Nanobody design against a Methylobacterium DUF6894 protein

The target is a DUF6894 domain-containing protein from an unclassified Methylobacterium.

Target sequence: MRFHFDLTDGRTTMSDVKGAEAADLGQAIDQAELVIEELRGAGELLDVDGPWDLLIRDAEGRVLHRMPVVRTD

Starting nanobody, numbered sequentially along the chain: QVQLQESGGGLVQAGDSLRLSCTTSGSISSINAVGWFRQAPGEEREFGASINRRDMVDYADSVKGRFTISRDNAKNTVYLQMNSLKAEDTAVYYCAAALRGGLRGLENADYWGQGTQVTVSS

Co-folded model of the target and the binder:
Amino acid sequence: MRFHFDLTDGRTTMSDVKGAEAADLGQAIDQAELVIEELRGAGELLDVDGPWDLLIRDAEGRVLHRMPVVRTD
Amino acid sequence: QVQLQESGGGLVQAGDSLRLSCTTSGSISSINAVGWFRQAPGEEREFGASINRRDMVDYADSVKGRFTISRDNAKNTVYLQMNSLKAEDTAVYYCAAALRGGLRGLENADYWGQGTQVTVSS
């Protein structure tokens, strides 16, 4: 199944166009945690203090899961 | 060093489509985001669209739904497909690259292209 990982603060959304393959939502959640760490390492999360969420969408665009992005430093 | 080369600008009629290309060269493995800004005469340069290393995309509200940004990694090229062009889309379009972070802020751009003119006549 194909899942898309979007980053949002409620106003601005960075949309994942390609998505990634996962067997189920549980595996998609594990991949989403890796995506958050990759974005953190690239500097995408440094410039905003507001609450960010990572959204997991299916191929039809339905939001299946929402994960808060927590500051670790 | 990174070099950015825009192409695809030109004169079109309102309602037409146009595709811009931005080819990157040099130390391109260090780039996190590539995108386009635009500047009309007498106005400030404004954010249009960007795509990051994970192919996550971001659009200014003024172009959302009409413009599509995409990337072809084999060609080191980022495209901006501009549909339903309006006279207010007339501007010089600049490709920009950021090594870290996104391109929403002008100050985050580390490299700029020379710009390509897009003119939309009624």
């Amino acid at each position: 199944m194909r899942f898309h990982f979007d980053l949002t603060d409620g106003r601005t959304t960075m949309s994942d166009v390609k998505g990634a393959e996962a067997a189920d939502l549980g595996q998609a959640i594990d991949q989403a945690e890796l995506v958050i760490e990759e974005l953190r390492g690239a500097g995408e999360l440094l410039d905003v203090d507001g609450p960010w969420d990572l959204l997991i969408r299916d191929a039809e665009g339905r939001v299946l899961h929402r994960m808060p992005v927590v500051r670790t430093d | 060093q990174v070099q950015l080369q825009e192409s695809g600008g030109g004169l079109v009629q309102a309602g037409d489509s146009l595709r811009l290309s931005c080819t990157t060269s040099g130390s391109i493995s260090s780039i996190n985001a590539v995108g386009w800004f635009r500047q009309a005469p007498g106005e400030e340069r404004e954010f249009g669209a960007s795509i990051n290393r994970r192919d996550m995309v971001d659009y200014a509200d003024s172009v959302k739904g009409r413009f599509t940004i995409s990337r072809d990694n084999a060609k080191n090229t980022v495209y901006l497909q501009m549909n339903s062009l309006k006279a207010e889309d007339t501007a010089v379009y600049y490709c920009a690259a950021a090594l870290r972070g996104g391109l929403r802020g002008l100050e985050n751009a580390d490299y700029w292209g020379q710009g390509t003119q897009v003119t939309v006549s009624s």

All structures and binding outcomes here are computed predictions, with no affinity measurements behind them.

Candidate 1. M56→L changes a CDR2 methionine that lies against the target's strand residues D6, L7, M14, S15 and D16 and helix residue L39. With M56→L, the binder is predicted to hold the target far less firmly. No reliable bound arrangement emerges. Leucine is also hydrophobic, but is shorter and branched, and may fit this site poorly. The starting design remains the baseline.

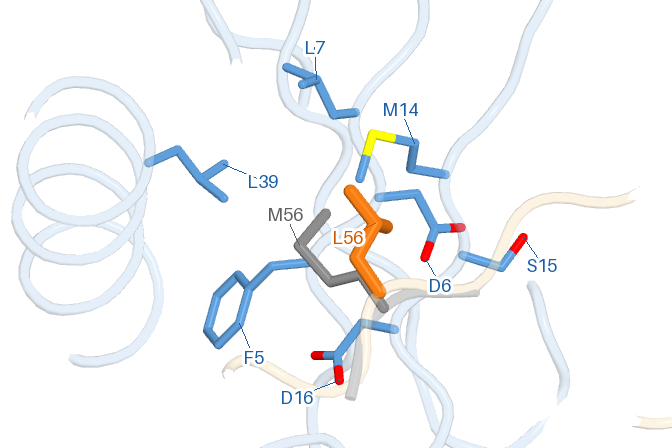
M56→L laid onto the earlier design's pose near target L7, M14 and L39, with the old side chain gray, the new one orange and target residues blue. Dashes in these pictures mark polar contacts in a single prediction; a bond that most other predictions lack is treated as absent in the text.

Candidate 2. D55→A removes a CDR2 aspartate that rests against target K18 and forms a salt bridge with it. If D55→A is introduced, binding is expected to weaken. The modelled complex is uncertain, so the cause is too, but alanine offers neither charge nor much reach toward the lysine. The baseline stands.

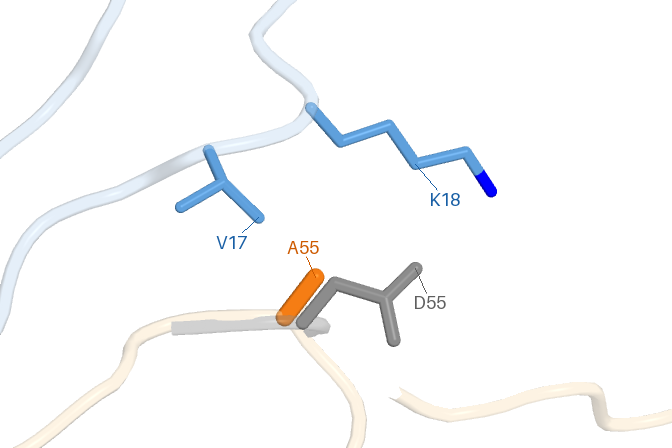
D55→A with target V17 and K18.

Candidate 3. R100→I replaces a CDR3 arginine that hydrogen-bonds to the backbone of target G41, near the end of a helix. Probably, R100→I leaves the binder binding less tightly in the model. Isoleucine only grazes target A42 and G43, and a nonpolar side chain may suit this polar backbone poorly. R100 stays.

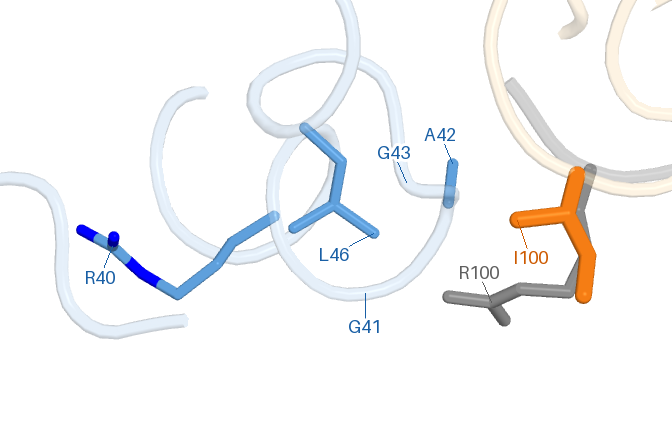
R100→I with target G41, A42 and G43.

Candidate 4. D58→I alters a CDR2 aspartate that only brushes target T12, T13 and M14. The replacement seems to enhance predicted affinity. Isoleucine settles against target T12 and M14, plausibly covering nonpolar surface that a carboxylate could not use. Binder D55 gains a backbone hydrogen bond with target V17, and binder L103 engages target M14 and E44. Binder N52 loses its bond to target E44, and binder M56 leaves target L7. This becomes the baseline.

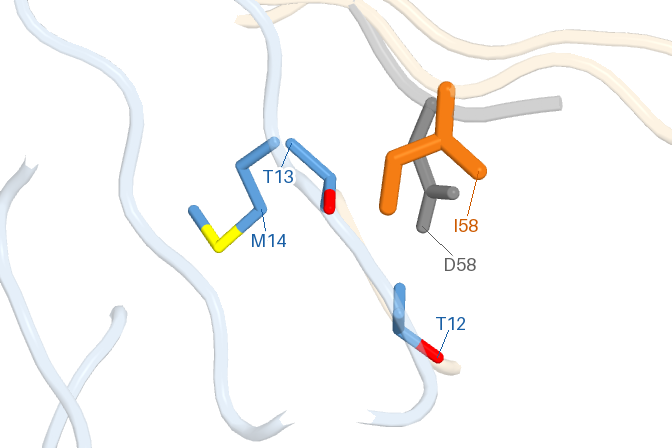
D58→I with target T12, T13 and M14.

Candidate 5. L103→Y changes the CDR3 leucine that now contacts target M14 and hydrogen-bonds through its backbone to target E44. With L103→Y, the binder's computed hold is essentially unchanged. Tyrosine merely skims target T12 and E44, while binder D55 loses its bond to target V17 and binder R104 leaves target W52. These contacts appear dispensable. The baseline is retained.

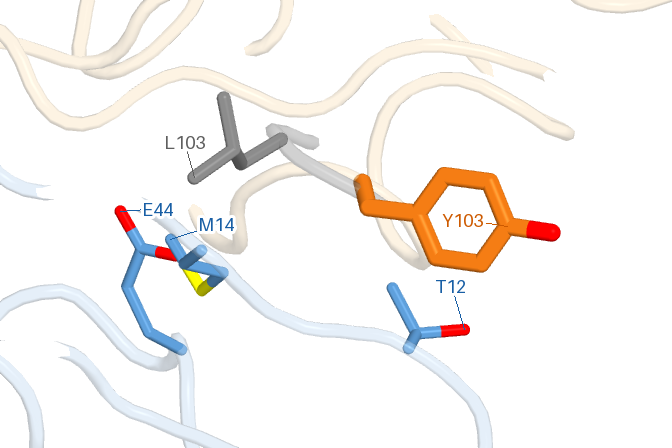
L103→Y with target T12, M14 and E44.

Candidate 6. R104→L replaces a CDR3 arginine lying against target M14 and W52. The predicted consequence is preserved binding. Leucine rests on target T12 instead. The arginine has no salt bridge in this baseline, so one packing contact may simply substitute for another. The replacement is not adopted.

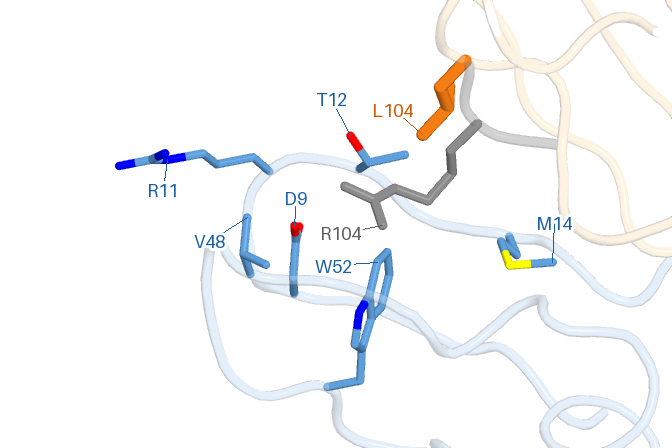
R104→L with target T12, M14 and W52.

Candidate 7. M56→N acts on the methionine that contacts target M14, S15, D16 and L39 in this baseline. With M56→N, the binder is expected to hold the target much less firmly. No dependable placement is found. A short polar amide probably leaves this partly hydrophobic site underfilled. The baseline stays.

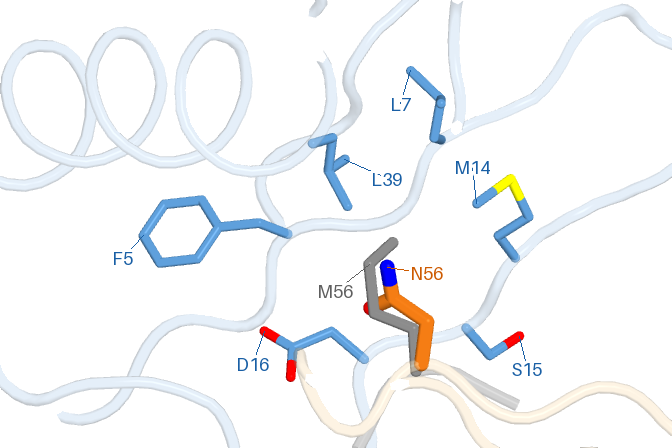
M56→N laid onto the earlier design's pose near target M14, S15, D16 and L39.

Candidate 8. M56→Y replaces the same methionine, between the target's M14–D16 strand and L39. If M56→Y is introduced, binding is predicted to improve. Tyrosine keeps those contacts and adds a hydrogen bond to the backbone of target F5, suggesting that its ring fills the site while its hydroxyl reaches a polar partner. Binder N52 regains its bond to target E44, though binder R54 stops packing against target V35. The baseline is now D58→I + M56→Y.

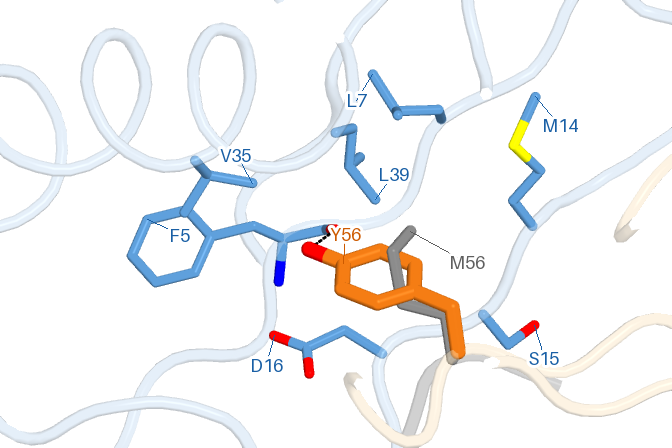
M56→Y with target F5, M14, S15, D16 and L39.

Candidate 9. N52→T changes the CDR2 asparagine that hydrogen-bonds to target E44. Probably, N52→T leaves the modelled binder binding far less tightly. Threonine has only a glancing contact with target M14. Binder R100, G101 and L103 lose their hydrogen bonds to target G41, A42 and E44, and binder R104 approaches the like-charged target R11. Binder R53 gains a salt bridge to target E44 and binder L103 meets target V48, evidently without compensating. Asparagine may help keep CDR3 seated, and it is retained.

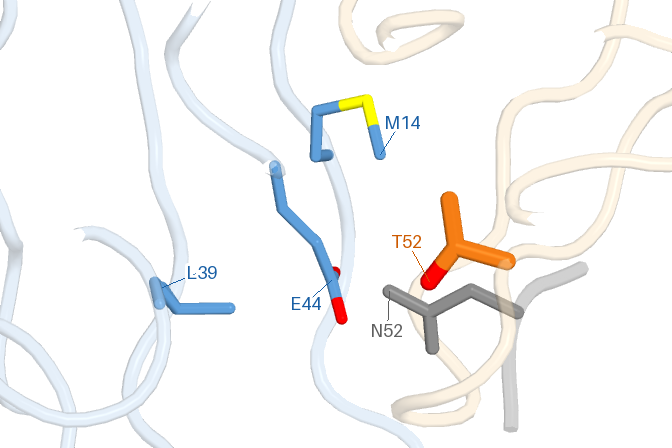
N52→T with target M14, L39 and E44.

Candidate 10. L103→R replaces the CDR3 leucine that touches target M14 and makes a backbone hydrogen bond to target E44. The replacement seems to enhance computed affinity. The new arginine only brushes target T12, but its neighbor, binder R104, trades contact with target W52 for a salt bridge to target D49. Binder D55 loses its bond to target V17. The benefit may be indirect, through a repositioned loop and more positive charge near an acidic surface. L103→R joins the baseline.

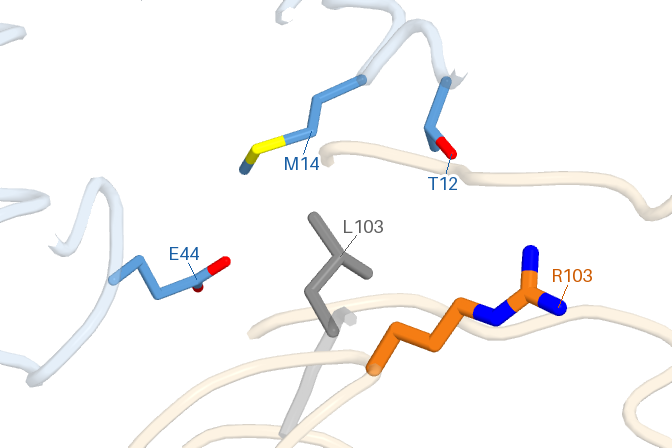
L103→R with target T12, M14 and E44.

Candidate 11. Y56→W replaces the tyrosine that now packs against target F5, L7, M14, S15 and D16 and bonds to the F5 backbone. With Y56→W, the predicted hold loosens greatly. Tryptophan reaches target V35 and L39 but gives up L7 and the hydrogen bond. Binder N52 packs against target E44, and the backbones of binder G102 and R103 bond to target D47. The larger ring may disturb the fit, with its added contacts a poor exchange for the hydroxyl. Y56 stays.

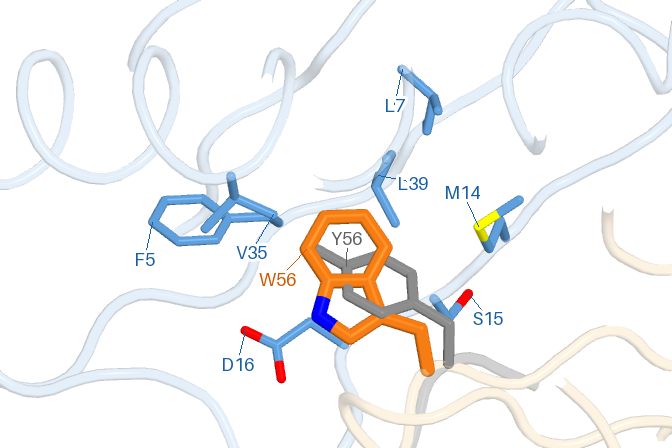
Y56→W with target F5, L7, M14, V35 and L39.

Candidate 12. Y56→V changes the same tyrosine, set against target F5, L7 and M14–D16. The expected consequence is greatly weakened binding. The complex cannot be modelled with confidence. Valine, like leucine and asparagine, probably lacks the reach that methionine and tyrosine have here. The baseline is unchanged.

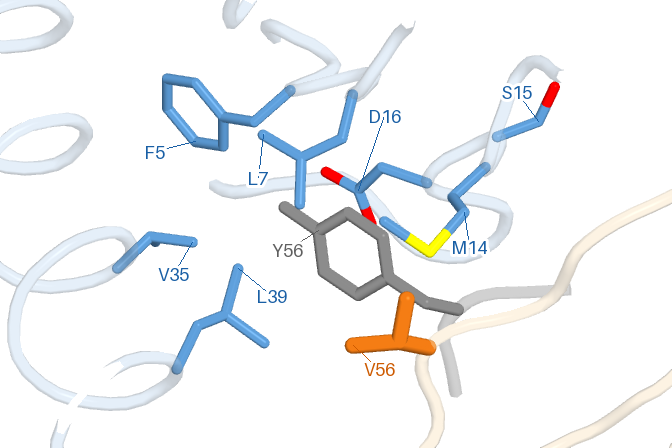
Y56→V with target F5, L7, M14 and L39.

Candidate 13. R104→I removes the CDR3 arginine now paired with target D49. With R104→I, the binder is predicted to hold the target far less firmly. Isoleucine finds no lasting partner, binder Y56 leaves target L7, and binder N52 packs against target E44. Leucine was tolerated here before the salt bridge formed, so the arginine's value probably depends on that bridge, although isoleucine's different shape could also matter. R104 is kept.

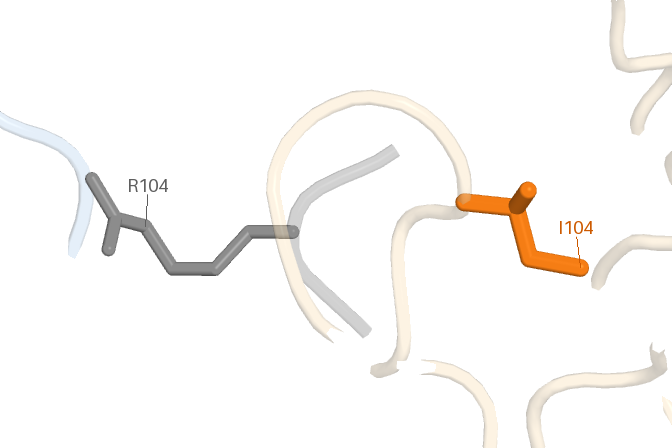
R104→I with the old binder laid onto the new pose and no target residue close enough to be drawn.

Candidate 14. R100→E reverses the charge of the arginine bonded to the backbone of target G41. If R100→E is introduced, predicted binding stays about the same. Glutamate loses that bond and only grazes target A42. Neither the bond nor the positive charge appears essential, and a flexible polar side chain may suffice. The baseline is retained.

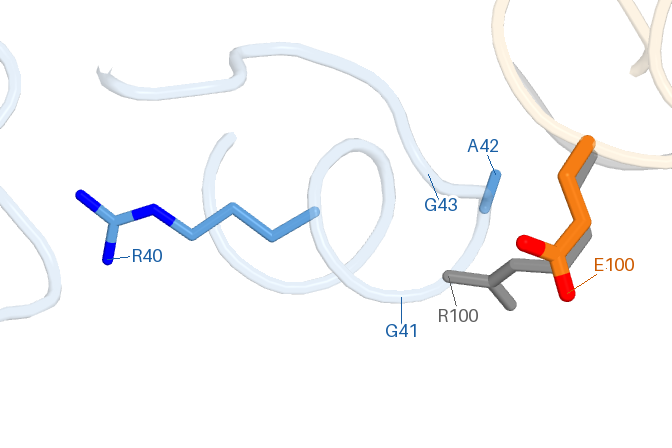
R100→E with target G41, A42 and G43.

Candidate 15. D55→M replaces the CDR2 aspartate that forms a salt bridge with target K18. Probably, D55→M leaves the modelled binder binding just as tightly. The bridge disappears, and the methionine's backbone hydrogen-bonds to that of target V17, which may compensate. Charge is therefore unlikely to be the whole explanation for the alanine result, though that came on a different baseline. D55 stays.

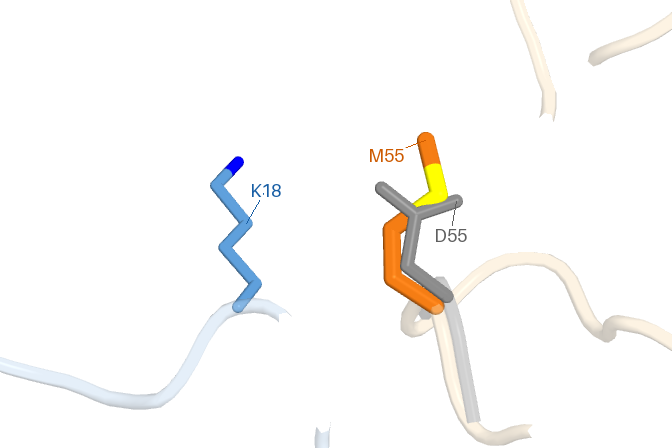
D55→M with target K18.

Candidate 16. G101→A adds a methyl group to a CDR3 glycine whose backbone bonds to that of target A42. The replacement seems to diminish predicted affinity sharply. Alanine contacts target G43 and E44, but the A42 bond goes, as do the bonds from binder N32 to target E44 and binder R100 to target G41. Binder Y56 also stops packing against target F5. The close approach probably needs glycine's small size or backbone freedom. The baseline stands.

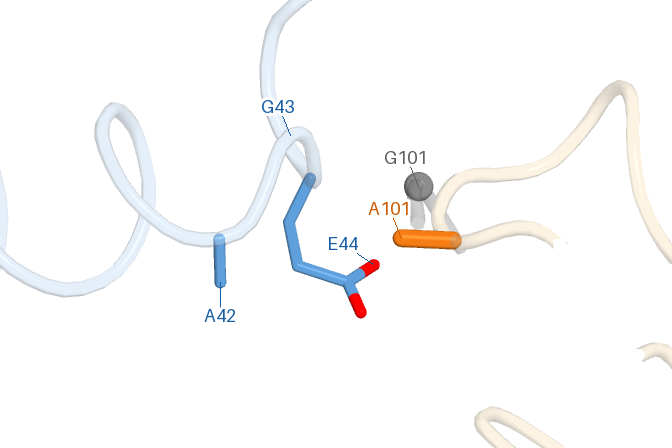
G101→A with target A42, G43 and E44.

Candidate 17. R100→L replaces the CDR3 arginine that bonds to target G41. With R100→L, the computed hold loosens greatly. Leucine lies against target A42 and G43, and binder G102 gains a backbone bond to target E44. These contacts do not explain the large loss, but the isoleucine and glutamate results also suggest a preference for polar side chains. R100 is kept.

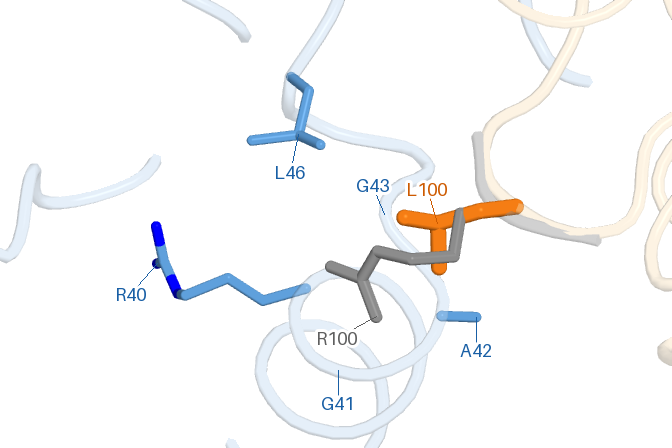
R100→L with target G41, A42 and G43.

The best design is candidate 10, carrying D58→I + M56→Y + L103→R. It is predicted to bind far better than the starting nanobody, with a confidently modelled interface.

Final sequence: QVQLQESGGGLVQAGDSLRLSCTTSGSISSINAVGWFRQAPGEEREFGASINRRDYVIYADSVKGRFTISRDNAKNTVYLQMNSLKAEDTAVYYCAAALRGGRRGLENADYWGQGTQVTVSS

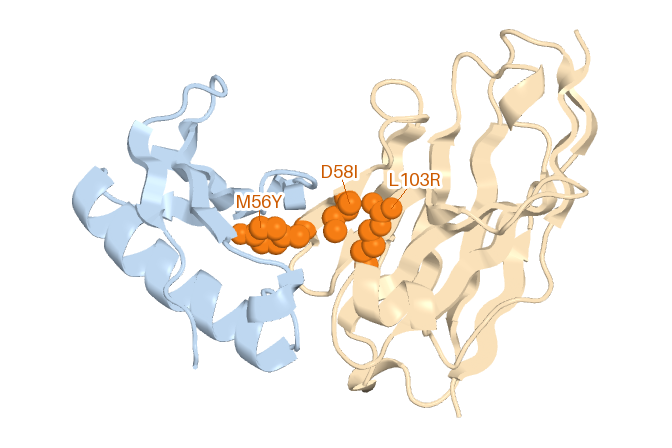
The final complex, with the target pale blue, the binder pale orange and the side chains that differ from the start as orange spheres.

The predictions favor a CDR2 laid along the target's M14–D16 strand, where binder V57 pairs its backbone with target S15. Binder position 56 is especially selective. Tyrosine does best, packing against target F5, L7 and M14 and bonding to the F5 backbone. Methionine serves, while leucine, valine, asparagine and tryptophan are strongly disfavored. At binder position 58, hydrophobic isoleucine suits target T12 and M14 better than aspartate. Binder position 55 accepts aspartate or methionine near target K18, but alanine is best avoided. Binder R54, paired with target E38, and binder N32, bonded to target E44, persist but were never varied.

Along the target's G41–E44 stretch, the predictions favor asparagine over threonine at binder position 52, glycine over alanine at 101, and a flexible polar residue over leucine or isoleucine at 100. They also favor arginines at binder positions 103 and 104, the latter pairing with target D49. Added hydrophobic contact should be avoided where it comes at the cost of the hydrogen bonds that seat these loops.